User: The target is a cupin type-2 domain-containing protein: MDKGFSKDLSELMQFPTEGIFSTVLAKDEGYNYTLMCLAAGTNIDEHTSTKTGVVQVLKGKGIFRLFDKDIEMKEGTFIFMPANAPHSLHADEDLAILLCLTK

The starting design is a 75-residue minibinder: GEKRIDINEEEYLRYTATRTPDGIIVFLVRVFDRDGNFLKSYRFYHLATEPRIAAFEVQLEFMYGPEDAAEAVRR

Modelled complex:
Amino acid sequence: MDKGFSKDLSELMQFPTEGIFSTVLAKDEGYNYTLMCLAAGTNIDEHTSTKTGVVQVLKGKGIFRLFDKDIEMKEGTFIFMPANAPHSLHADEDLAILLCLTK
Amino acid sequence: GEKRIDINEEEYLRYTATRTPDGIIVFLVRVFDRDGNFLKSYRFYHLATEPRIAAFEVQLEFMYGPEDAAEAVRR
Repeated sequence: MDKGFSKDLSELMQFPTEGIFSTVLAKDEGYNYTLMCLAAGTNIDEHTSTKTGVVQVLKGKGIFRLFDKDIEMKEGTFIFMPANAPHSLHADEDLAILLCLTK
Repeated sequence: GEKRIDINEEEYLRYTATRTPDGIIVFLVRVFDRDGNFLKSYRFYHLATEPRIAAFEVQLEFMYGPEDAAEAVRR
């Protein structure tokens, strides 16, 4: 039986000089919860997912494009992506997000 | 060695995974169209003591869709 756990995400944050440092927090058939730490200047090109998603900004600044709209990412920004929603991301500075993908 | 993942009908990727002395796994990923033209590259970092394949799968799921990414990685 999985009994769960807790982690302080601020203590897990690691920012590389370039690219993305990812730490899987919890993953199963129906969900993926991942801490993603993007170096300033990192882009994730437009794509879709068959899963619904949540992006919770924990630290930093960036721009999240969801469909045709740009959303300012800053500490506290919460983004809900319906399944199959086109999205892209640009980190203006070192950017930490909690990514939650669910069926 | 370098591995290939057939992401979807339009693109495939090739990647290598190397381990630094500090225990970090670095995935260097290059994306190509079906004619073999290079499109872009990505660099991902994971702790070697974590489920590194699962983290790589989530990255691919976020970028390309979970079914294509998970299927290709498990092959």

How does it sit?

Expert: The binder's fourth strand pairs with a target strand, R43 and Y45 making backbone hydrogen bonds to target I20 and S22. Binder I24, Y45 and L47 gather around target F21. The binder's first helix sets F62 among hydrophobic target residues, including M36, I44 and L99. All structures and binding changes here are computational predictions, unconfirmed by measurement.

User: What does the binder mutation M63V do?

Expert: M63, on the helix, makes a backbone hydrogen bond to target H47. Predicted affinity is higher with valine, and this mutant becomes the current lead. V63 keeps that bond and packs against target I44, probably because a compact, branched side chain fits there.

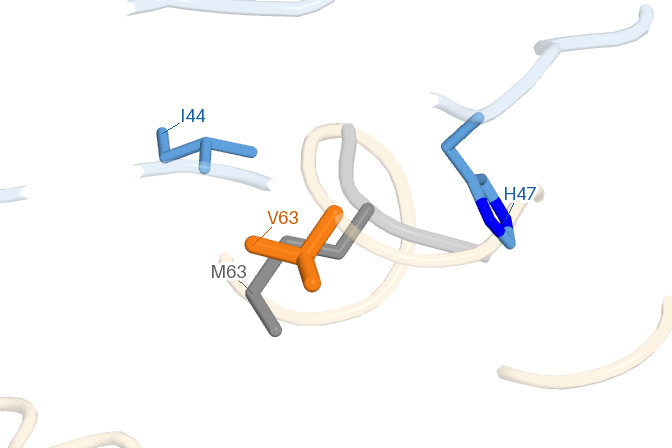
M63V beside target I44 and H47, with the old side chain gray, the new one orange and target residues blue. These views use one predicted model apiece and draw its polar contacts as dashes; the text counts only contacts that most of the models share.

User: What about E50D?

Expert: Loop residue E50 rests against target T23 and hydrogen-bonds to the backbone of target V24. Computed binding goes down. No reliable pose emerges, but aspartate keeps the charge while being one carbon shorter, so reach may matter.

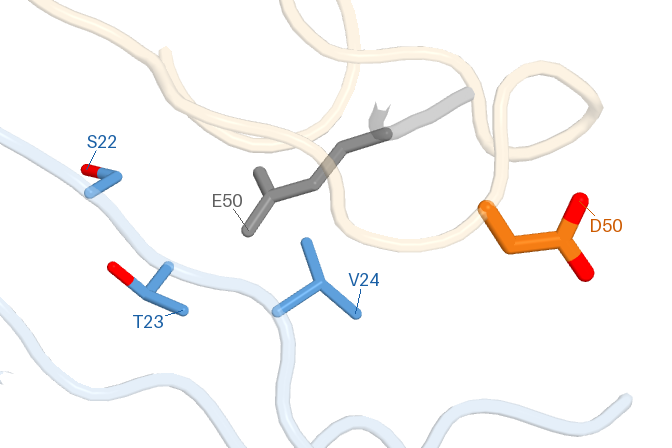
E50D laid onto the earlier design's pose, with target S22, T23 and V24.

User: And I24M?

Expert: I24, on the third strand, leans on target F21. Predicted affinity is about the same, so isoleucine stays. Methionine meets the same ring, suggesting that either hydrophobic side chain can serve.

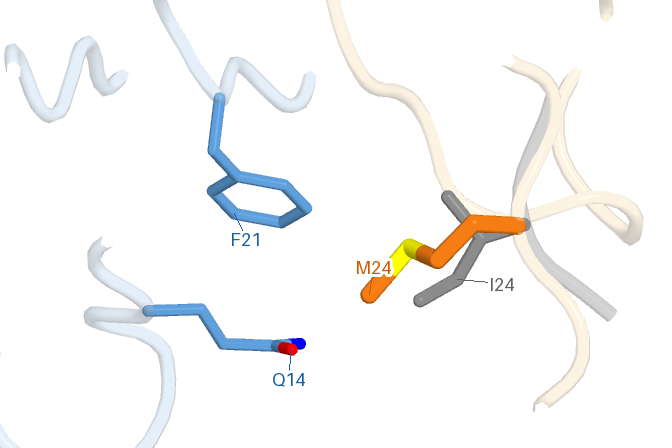
I24M with target Q14 and F21.

User: How does F44I fare?

Expert: F44, on the pairing strand, lies against target I20. The mutation is a predicted loss. The mutant's placement is uncertain, though a flat ring may cover that target side chain better than a smaller, branched group.

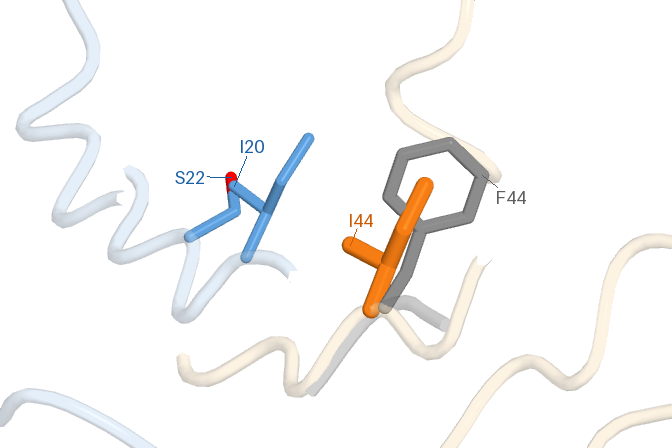
F44I with target I20 and S22.

User: What happens with E50P?

Expert: This replaces the glutamate that touches target T23 and V24. The mutant is predicted to bind more weakly, and its pose is unresolved. Both aspartate and proline fall short here, which suggests a need for glutamate's long polar side chain.

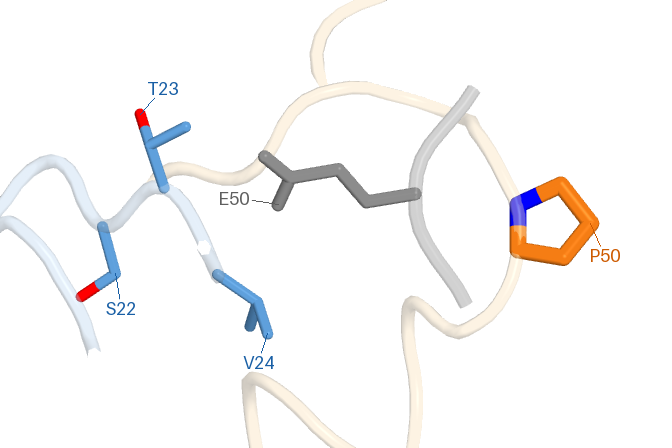
E50P laid onto the earlier design's pose, near target S22, T23 and V24.

User: And Y42T?

Expert: Y42, on the fourth strand, hydrogen-bonds to the backbone of target D45. Computed binding goes up, and Y42T joins the current lead. T42 only grazes target E18 and G19, so the contacts do not explain the gain. Threonine's preference for strands may contribute.

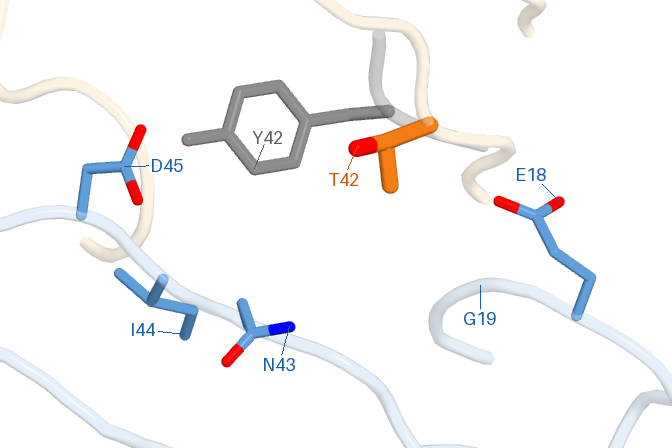
Y42T with target E18, G19, N43, I44 and D45.

User: What does H46Q change?

Expert: H46, on the same strand, brushes target F21 and S22. Computed binding holds steady, and histidine is kept. Glutamine touches them just as lightly, so there is probably little to gain or lose in the exchange.

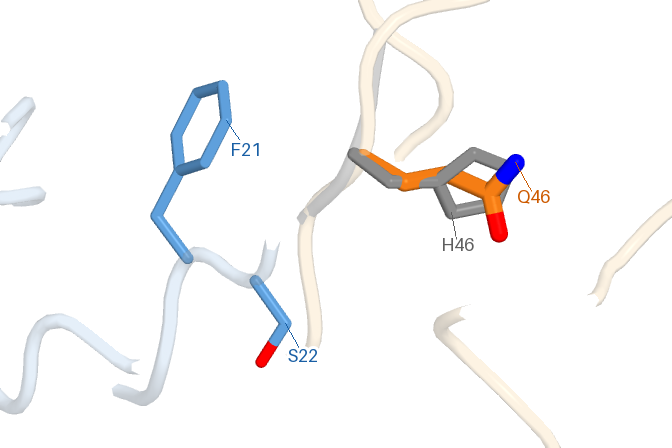
H46Q with target F21 and S22.

User: What about R43W?

Expert: R43 forms a salt bridge with target E18 and pairs its backbone with target I20. Predicted affinity is far lower with tryptophan. There is no dependable pose, but a neutral ring cannot form the salt bridge, and its bulk may disturb the strand pairing.

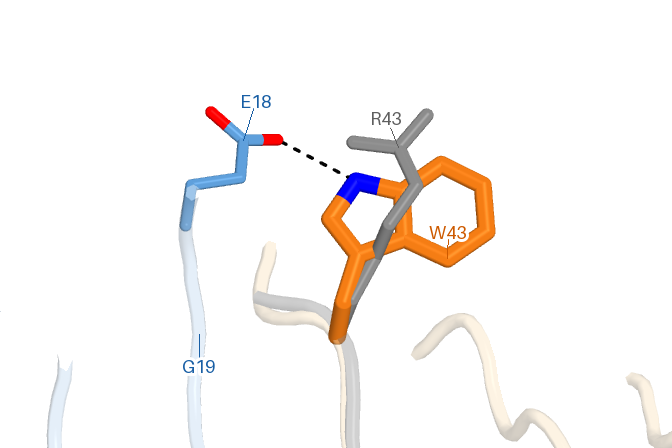
R43W with target E18 and G19.

User: And Y64Q?

Expert: Y64, on the helix, makes only slight contact with target H47 in the current lead. The mutation is predicted to be severely damaging, and the mutant cannot be placed reliably. So light a contact does not explain this; the ring may instead support the binder's own fold.

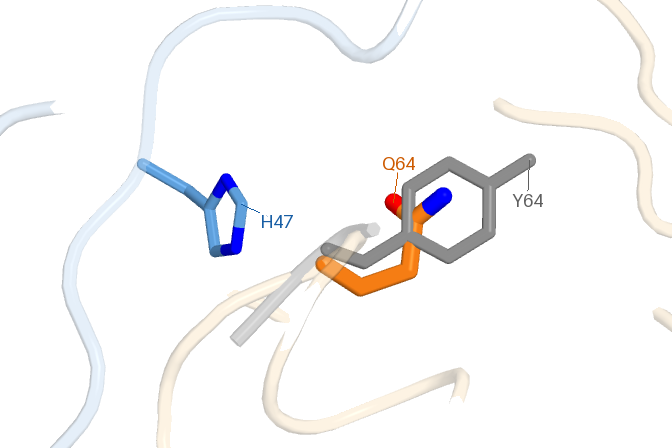
Y64Q with target H47.

User: How does I53Y compare?

Expert: I53 sits in a loop and has no lasting contact with the target. Tyrosine brings a large predicted gain and enters the current lead. Y53 has no lasting contact either, but binder E57 regains a salt bridge to target K27 that the starting design has. The effect may be indirect, through the positioning of the adjoining helix.

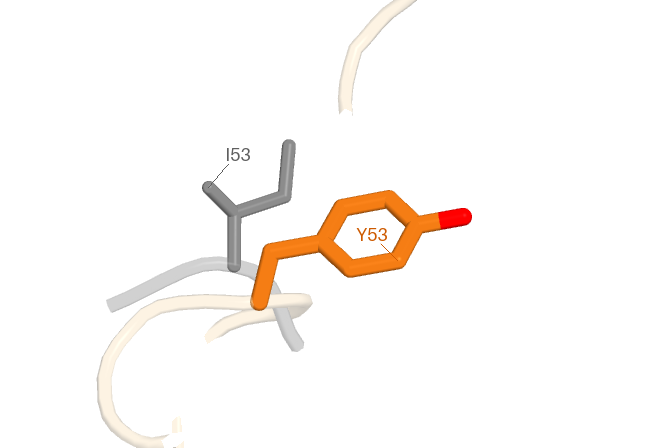
I53Y, with no target residue close enough to be drawn.

User: What does L47H do?

Expert: L47, on the fourth strand, presses against target F21. Computed binding goes down. Histidine still meets that ring and adds a hydrogen bond to target Q14, which apparently does not make up for putting a polar group on a hydrophobic patch.

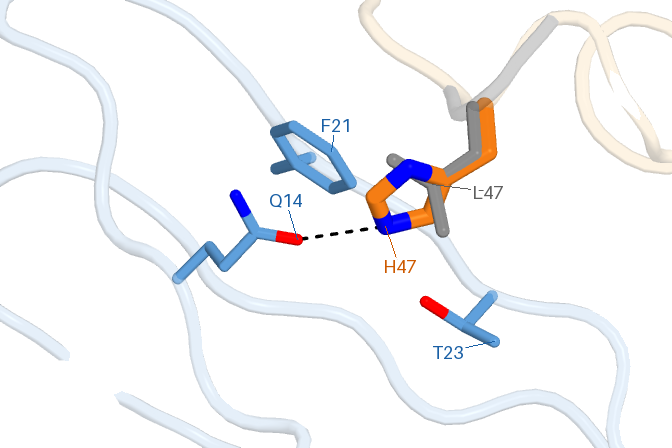
L47H with target Q14, F21 and T23.

User: What about H46Q, now that the current lead carries Y53?

Expert: H46 still only skims target F21 and S22. Predicted affinity is again essentially unchanged, and histidine stays. Glutamine's contacts are equally faint. Elsewhere, binder A55 gains packing against target S22, while binder Q59 loses a hydrogen bond to the backbone of target I20.

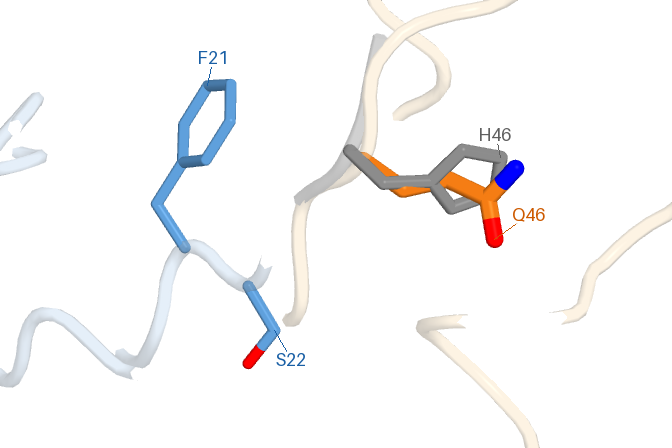
H46Q beside target F21 and S22.

User: And A54W?

Expert: A54, on the helix, just reaches target V24. Tryptophan is predicted to be tolerated, with no advantage, and is not carried forward. It packs against target V24 and K27, but binder E57 loses its salt bridge to that lysine, so the changes may cancel.

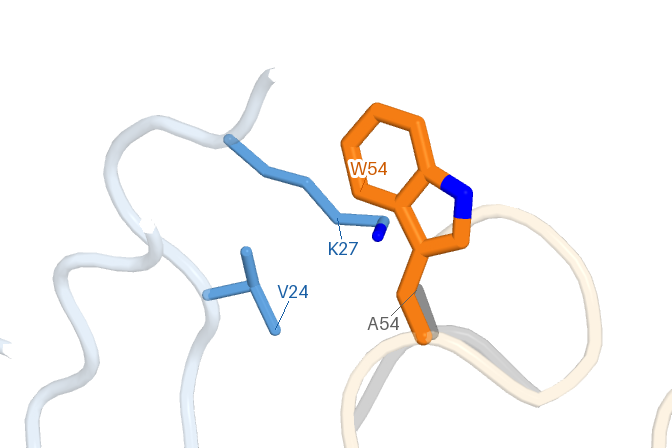
A54W with target V24 and K27.

User: What happens with V58D?

Expert: V58, also on the helix, nestles against target N32, T34 and M36. This mutant is predicted to bind far more weakly. No trustworthy pose results, but the likely cost is stripping water from a charged group at a site that suits a nonpolar one.

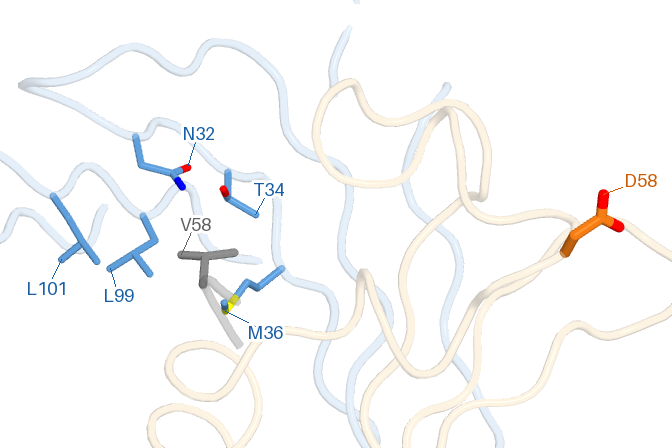
V58D laid onto the earlier design's pose, with target N32, T34, M36, L99 and L101.

User: And L47G?

Expert: This removes the leucine side chain that rests on target F21. Computed binding drops sharply. Glycine hardly reaches target F21 and S22, and binder Y45 and E50 lose hydrogen bonds to the target backbone. Lost hydrophobic cover and a more flexible strand could both contribute.

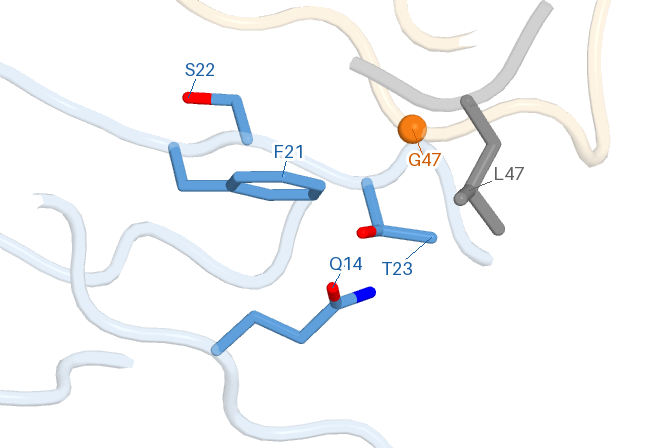
L47G with target Q14, F21, S22 and T23.

User: How about P66I?

Expert: P66, in the loop after the helix, has no persistent target contact in the current lead. Isoleucine is predicted to be advantageous, and this mutant takes over as the current lead. I66 makes no persistent contact either. Binder T42 gains a hydrogen bond to target E18, but the local contacts offer no explanation.

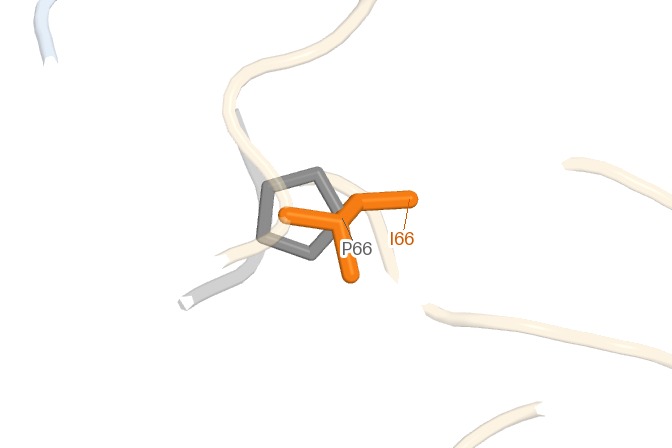
P66I, with no target residue near enough to be drawn.

User: What does Y45F do?

Expert: Y45 packs against target P16 and F21, pairs with target I20 and S22, and hydrogen-bonds to the backbone of target E18. Predicted affinity barely moves, so tyrosine stays. Phenylalanine loses the bond to target E18 but keeps the packing and pairing, suggesting that the hydroxyl is dispensable.

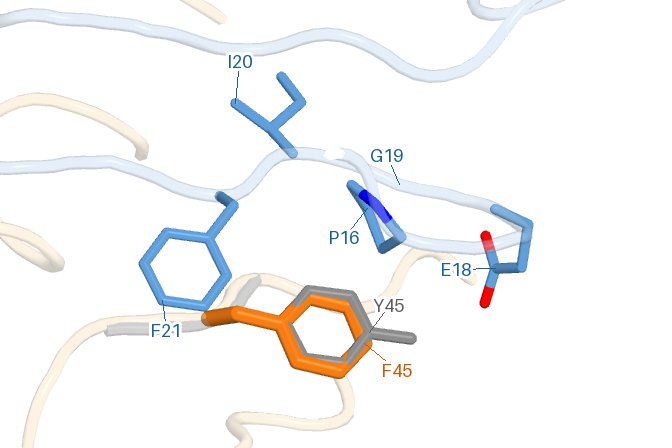
Y45F with target P16, E18, G19, I20 and F21.

User: And L47P?

Expert: The leucine against target F21 becomes proline. Computed binding is about level, and leucine is retained. Proline often disrupts strands, yet here it still packs against that ring. Taken with histidine and glycine, this suggests that nonpolar contact is what the position needs.

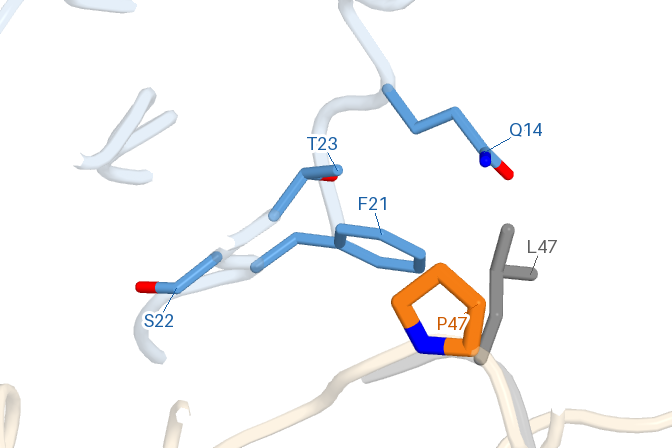
L47P with target Q14, F21, S22 and T23.

User: Which design ranks highest overall?

Expert: The one carrying M63V, Y42T, I53Y and P66I. Its predicted affinity is far higher than the starting design's, and its interface is modelled with confidence.

Its sequence is: GEKRIDINEEEYLRYTATRTPDGIIVFLVRVFDRDGNFLKSTRFYHLATEPRYAAFEVQLEFVYGIEDAAEAVRR

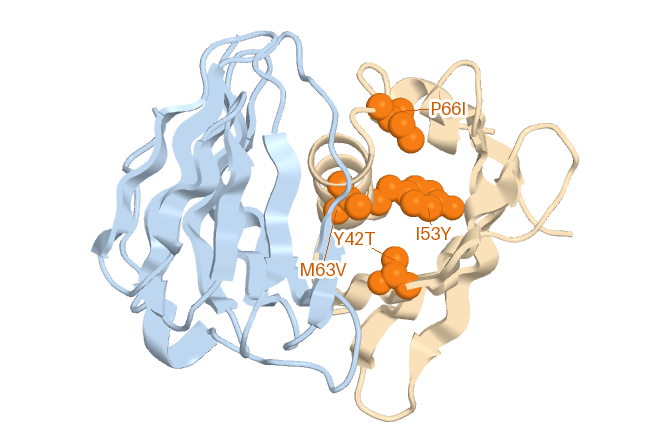
The whole final complex, with the target pale blue, the binder pale orange and side chains that differ from the start as orange spheres.

User: What does this target want from a binder?

Expert: The predictions favor a strand paired with target I20 and S22, alongside a helix with a hydrophobic face. On the binder's strand, they favor arginine at 43 for target E18, phenylalanine at 44 for target I20, an aromatic ring at 45 for target P16 and F21, and a nonpolar side chain at 47. Binder position 24 adds hydrophobic cover for target F21 with either isoleucine or methionine.

On the binder's helix, they favor valine at 58 and 63, flanking F62, which sits among target M36, I44, V55, I97 and L99. Binder E57 and E61 supply salt bridges to target K27 and K51. Binder T42, Y53, Y64 and I66 are also preferred, although their direct contacts explain little.

The predictions argue against putting a negative charge at binder position 58, trading R43 for a bulky neutral ring, shortening E50, removing the rings at 44 or 64, and leaving target F21 facing histidine or glycine at binder position 47.